# Mutations in a minibinder against a STAS/SEC14 domain-containing protein

The target was a STAS/SEC14 domain-containing protein from Alphaproteobacteria.

Target sequence: MLSQLEIDTQDRLCIWRIGGETSLDALRVGYAQRFEHPDWAPDLMSMSVLTRLGLGAFTPDMAVQFADFVRQCDLDHGRTASRAAIVCGDEMARALLYYWEKKATQVLGRQERSFSTEADARQWLLTGKDSRVA

Starting binder sequence: SKEEVDEMLKKLFEAFDKMIEKLKKHGSELAKYFLEIVEWHKNFVKELIKDEDFYNDIEFMKKLLGQLMEVLEMYEKAMKEYDEER

Co-folded model of the target and the binder:
């Protein structure tokens, strides 16, 4: 699994780029790296960019366990951000991402939304305005 | 309506089973790859509908099930194109 974390200090975004075959452990490790980043702050909005992600082994149970892990990490580190975006252009993953939007919003208590492009996600994260047709 | 969701679920599971049978019979490496993914989607839906928060969300379910039918159509098209190139 490829995992890269970047903090955009100008836009105040935490950007996580994820690709390749995944496991629950790899996702947990990759997510938690943000808290070790010197520019981490609890109010950063976040964007997770999925590229060629092998989600064939991903299950609803793994999604629940990952969401629970994220919730606990966010509580432990005082995260206050109200929005998180997922960027994925893969049409075959859209049903899974639609499920994730609902499940993650329920578990994490913030808005989780998916987008096809980084530009649309960034606009929503910075402004709260969704430029996608409803 | 919930009746529409239940009918869509019935049709989707029938489509899953039909595609799985076709992929098993085909036997190519591409078909074996698609088989794992289609079986994964079938199991995903089976687990999803046990969660009443999702199953009872009519608009969510209709959109989700429609998207999954489109995914199955994409796999069928891909297998057809694979056979035409052989």

None of these binders was made or assayed, so every structure and binding effect is a computed prediction.

## Candidate 1: K63W

K63W was predicted to bind worse than the starting sequence and was dropped. The lysine, on binder helix 4, had rested against target Y98. Tryptophan might have stacked on that ring, but the model could not place this candidate reliably, leaving the cause unclear.

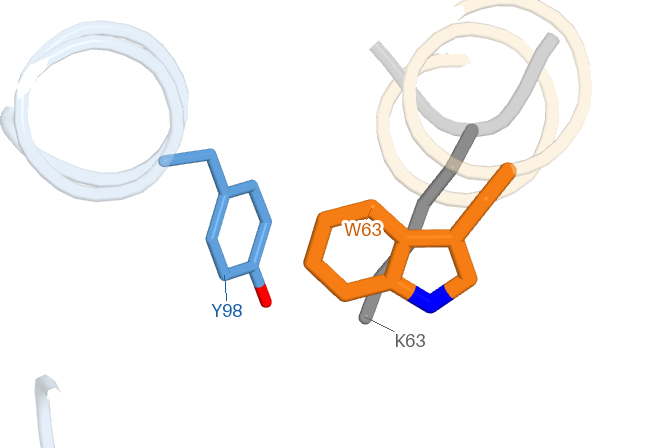
K63W beside target Y98, with the old side chain gray, the new one orange and target residues blue. Each close-up shows one of several predicted models, with close polar atoms joined by dashes; the text goes by what most predictions agree on, which may be fewer bonds.

## Candidate 2: F44G, F60V and L64V

Together, F44G, F60V and L64V ranked far worse, and the parent sequence stood. F44 on helix 2 had covered target P60, L96 and Y99. On helix 4, F60 had met target Y98, Y99 and K102, and L64 target A95 and Y98. No convincing complex emerged, probably because all three mutations removed hydrophobic bulk.

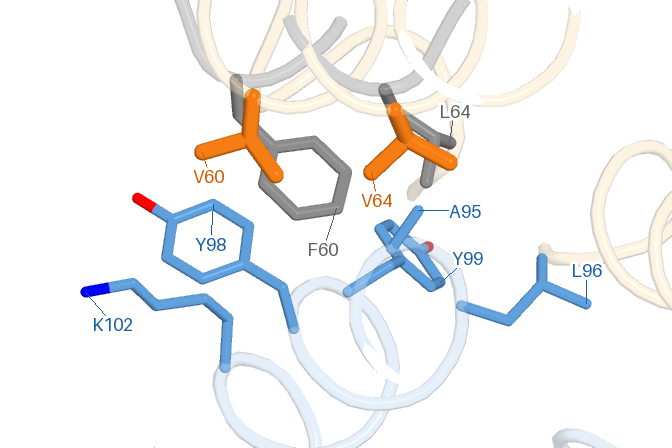
F60V and L64V near target A95, L96, Y98, Y99 and K102.

## Candidate 3: F60Y

F60Y alone had a strongly negative predicted effect and was rejected. It added only a hydroxyl to the ring lying against target Y98, Y99 and K102. That group may have lacked room or a hydrogen-bond partner, though there was no dependable structure to check.

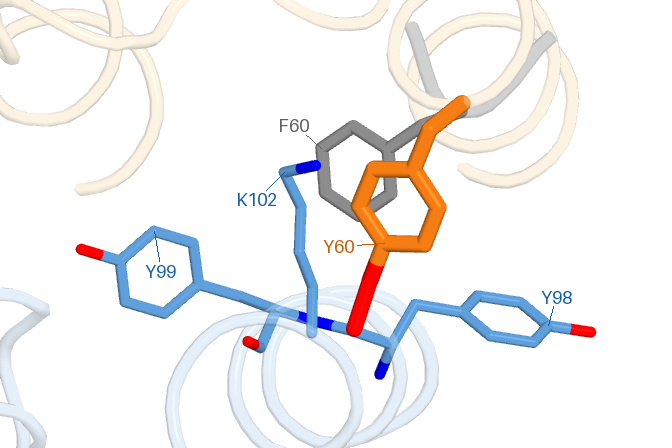
F60Y with target Y98, Y99 and K102.

## Candidate 4: W40E, E59D and L64T

By the model, W40E, E59D and L64T made binding less likely, so none was kept. W40 on helix 2 had leaned on target F58 and L96, an unpromising setting for a carboxylate. Binder E59 had only grazed target Y98, and threonine shortened the side chain facing target A95. The new contacts were uncertain, as was each mutation's share.

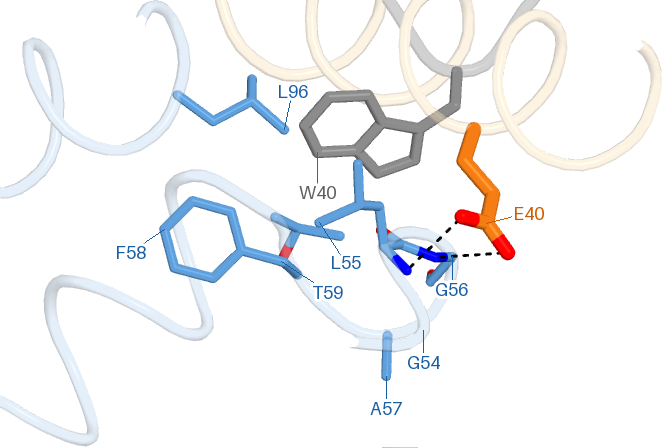
W40E beside target residues G54 to T59 and L96.

## Candidate 5: W40M and F44E

The pair W40M and F44E ranked far worse and was discarded. Helix 2 lost both rings that had touched target L96, and the binder found no clear placement. Putting a charge against target P60, L96 and Y99 was plausibly costly, but F44E was not tried alone.

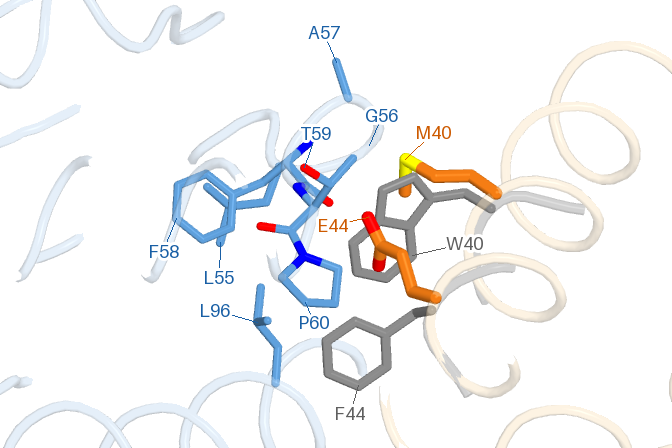
W40M and F44E laid onto the parent's pose, near target F58, P60 and L96.

## Candidate 6: W40Y

With W40Y, the binder was predicted to bind worse, and the parent sequence again stayed. The modelled complex was too uncertain to read, but another aromatic ring apparently was not enough to replace tryptophan against target F58 and L96.

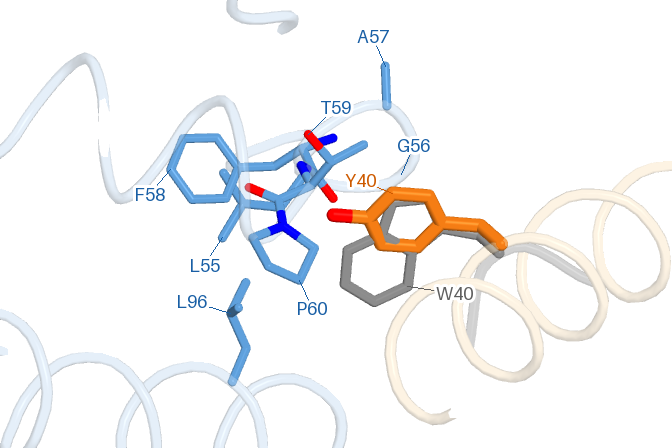
W40Y laid onto the parent's pose, beside target L55 to P60 and L96.

## Candidate 7: W40H, L64T and V71N

W40H, L64T and V71N ranked far better and gave the new parent sequence. H40 traded tryptophan's packing for contact with target G56 and a hydrogen bond to the backbone of target F58. On helix 4, where valine had only brushed target M92, N71 hydrogen-bonded to the backbone of target E91. T64 kept target A95 but lost Y98. Elsewhere, binder D53 gained a salt bridge to target K102 and a hydrogen bond to Q106.

Pairing polar side chains with exposed target backbone was a likely source of the gain, although no mutation could be credited separately.

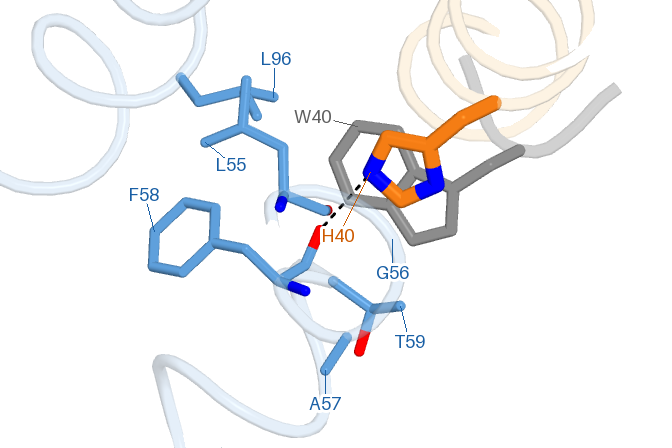
W40H beside target L55 to T59 and L96.

## Candidate 8: F54D and Q67K

The predicted effect of F54D with Q67K was strongly negative, and neither was retained. F54 on helix 3 had lain across target Y99, K102 and K103. Aspartate formed salt bridges with both lysines but gave up that packing, and binder D53 lost its polar contacts. On helix 4, K67 kept glutamine's contacts with target A95 and Y98 but lost the like-charged R94. Charge pairing seemed a poor substitute for covering the lysines' hydrocarbon stems.

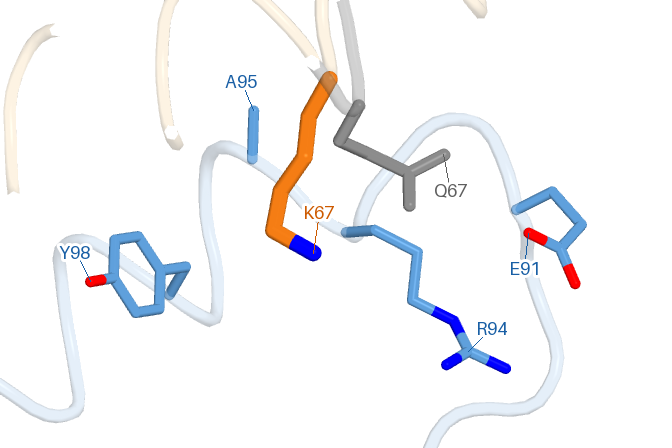
Q67K with target E91, R94, A95 and Y98.

## Candidate 9: H41L, F54Q and N71Y

Combining H41L, F54Q and N71Y made binding far less likely, by the model, and the set was dropped. Binder H41 and N71 had hydrogen-bonded to the target backbone at M92 and E91, respectively. Both side chains went, along with the F54 ring, and no trustworthy complex remained to show which loss mattered most.

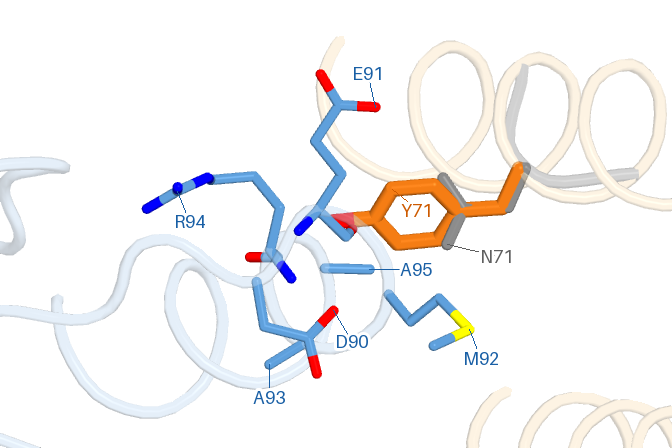
N71Y laid onto the parent's pose, near target D90 to A95.

## Candidate 10: K25E, F34Y and H41N

K25E, F34Y and H41N left the ranking about unchanged and were not adopted. Binder positions 25 and 34, on helices 1 and 2, had no lasting target contact before or after. N41 gave up histidine's hydrogen bond to the backbone of target M92, suggesting that this bond was dispensable. Meanwhile, binder M74 gained contact with target E91, and binder E70 came close to that same negative charge.

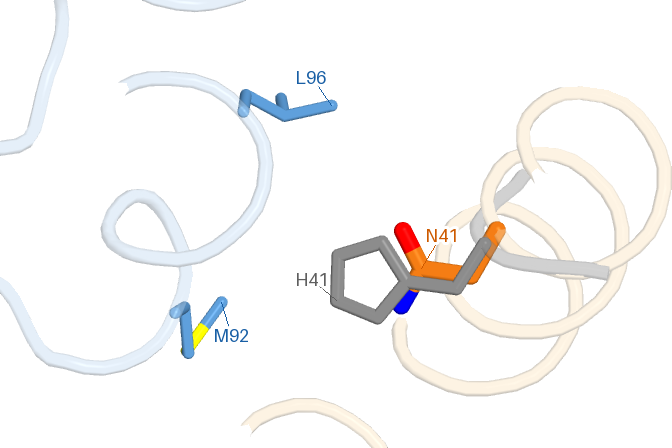
H41N with target M92 and L96.

## Candidate 11: E70H and Y75I

The candidate carrying E70H and Y75I was predicted to bind better and became the parent sequence. On helix 4, E70 had lacked a steady partner, whereas H70 hydrogen-bonded to target E91. I75 touched target M92 as tyrosine had. Binder N71 moved its backbone bond to target M92 and also settled against that residue, while binder I37 lost contact with it. Replacing an acid near target E91 with a hydrogen-bond donor made chemical sense, but Y75I may also have contributed.

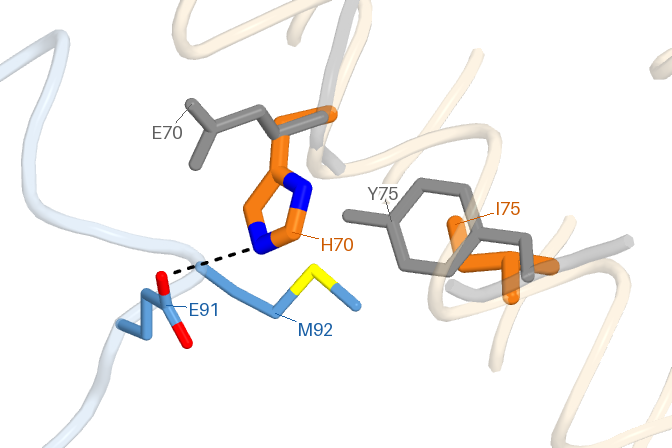
E70H and Y75I with target E91 and M92.

## Candidate 12: H40Y, F54Q and Q67E

H40Y, F54Q and Q67E ranked far worse and were set aside. In the parent sequence, H40 had nestled against target L55 and G56, bonding to the L55 backbone. Tyrosine may have been too long there, while the other mutations removed the F54 ring and put a charge beside target R94, A95 and Y98. The binding geometry was unresolved, so these explanations stayed tentative.

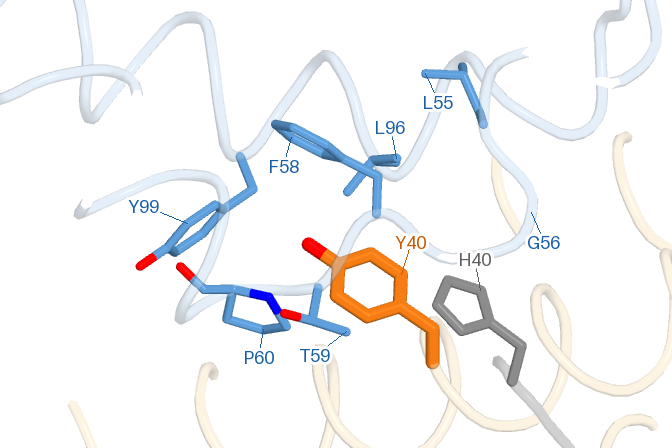
H40Y near target L55, G56, F58 and L96.

## Candidate 13: L48M

L48M had a positive predicted effect and was carried forward. Like leucine, this helix 2 methionine lay against target Y99. Along the same helix, F44 added contacts with target F58 and T59, and H41 with target L96, although binder D53 lost its bonds to target K102 and Q106. The flexible, unbranched side chain may have let the helix seat more closely.

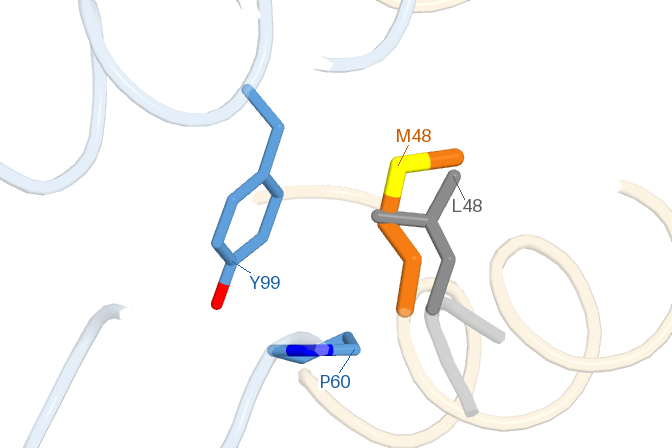
L48M with target P60 and Y99.

## Candidate 14: H40L, M48W and F54V

With H40L, M48W and F54V, predicted binding was far worse, so the parent sequence held. L40 touched target G56, T59 and L96 but could not reproduce histidine's hydrogen bonds to the target backbone at L55, G56 and F58. W48 still met target Y99, whereas V54 reached only target K102. Lost hydrogen bonds, added bulk at 48 and thinner packing at 54 could each have mattered.

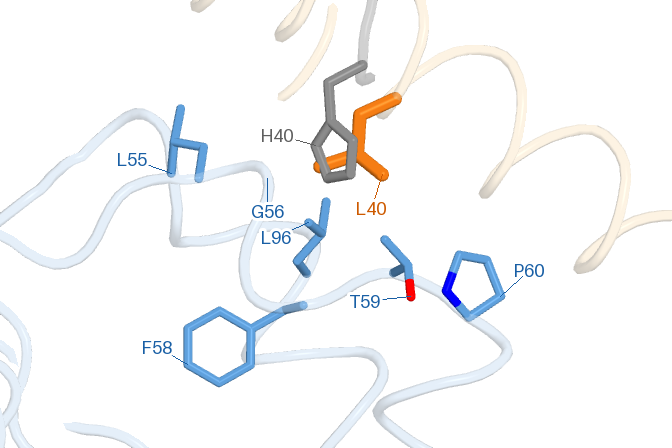
H40L near target L55, G56, F58, T59 and L96.

## Candidate 15: F54E, Q67W and L68V

F54E, Q67W and L68V also ranked far worse and were rejected. E54 contacted and hydrogen-bonded to target Y99 and paired with K103, but left K102, and binder D51 lost its own salt bridge to target K103. W67 had the same partners as glutamine. V68 scarcely reached target A95, and binder T64 lost it, suggesting a looser fit along helix 4.

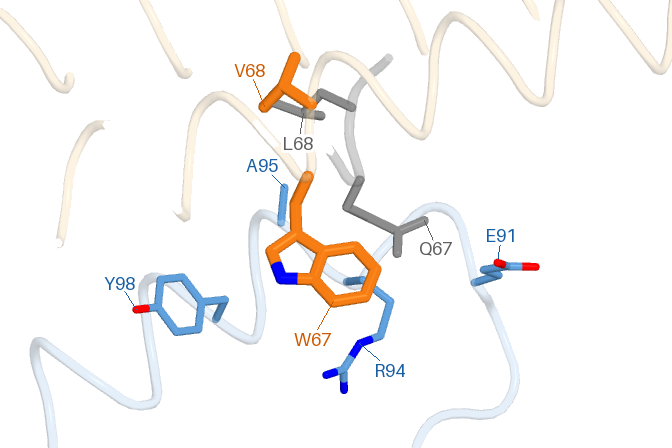
Q67W and L68V with target E91, R94, A95 and Y98.

## Candidate 16: D53N and D57P

By the model, D53N and D57P made the binder far less likely to bind, and neither was kept. D53 had only skimmed target K102 and Q106, and N53 made a backbone hydrogen bond with K102. In the binder's loop, P57 still touched target K102 but forfeited the salt bridge. Despite further new hydrogen bonds nearby, binder F54 lost its packing on target Y99, K102 and K103, perhaps because proline reshaped the segment.

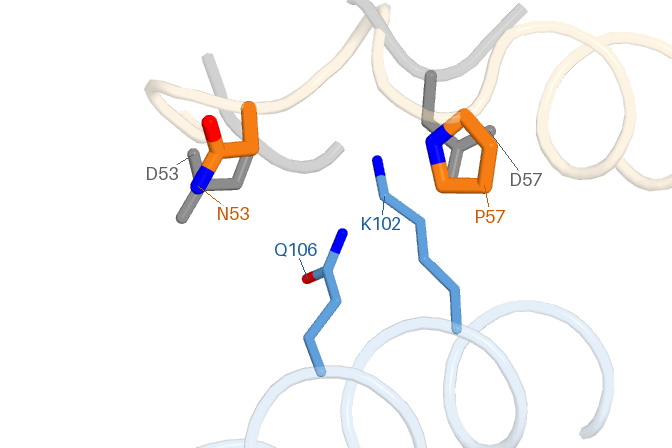
D53N and D57P near target K102 and Q106, with the old binder laid onto the new pose.

## The final design and what the target wants

Candidate 13 was the best overall. It carried W40H, L48M, L64T, E70H, V71N and Y75I, ranked far better than the start, and had a confidently predicted interface.

Final binder sequence: SKEEVDEMLKKLFEAFDKMIEKLKKHGSELAKYFLEIVEHHKNFVKEMIKDEDFYNDIEFMKKTLGQLMHNLEMIEKAMKEYDEER

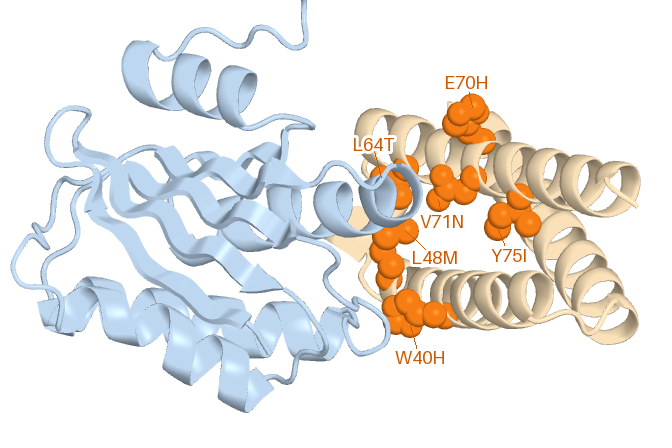
The final complex, with the target pale blue, the binder pale orange and side chains that differ from the start as orange spheres.

The predictions favored a hydrophobic center, with phenylalanines at binder positions 44, 54 and 60 covering target P60, L96, Y98, Y99 and the stems of K102 and K103. Methionine was preferred to leucine at binder position 48. The best design also kept K63 against target Y98, and T64, Q67 and L68 around target A95.

Around that center, the predictions favored polar side chains, though the evidence came from combined mutations. Binder H40 bonded to the target's loop backbone, N71 to the backbone of target M92, and H70 to target E91, while binder D51 and D57 paired with the target lysines. Binder M74 and I75 gave target M92 nonpolar cover.

Single mutations argued against tyrosine at binder positions 40 and 60 and tryptophan at 63. Every combination that replaced F44 or F54, or pulled F54 off the target, ranked far worse, so the predictions favored keeping that packing over exchanging it for salt bridges or hydrogen bonds.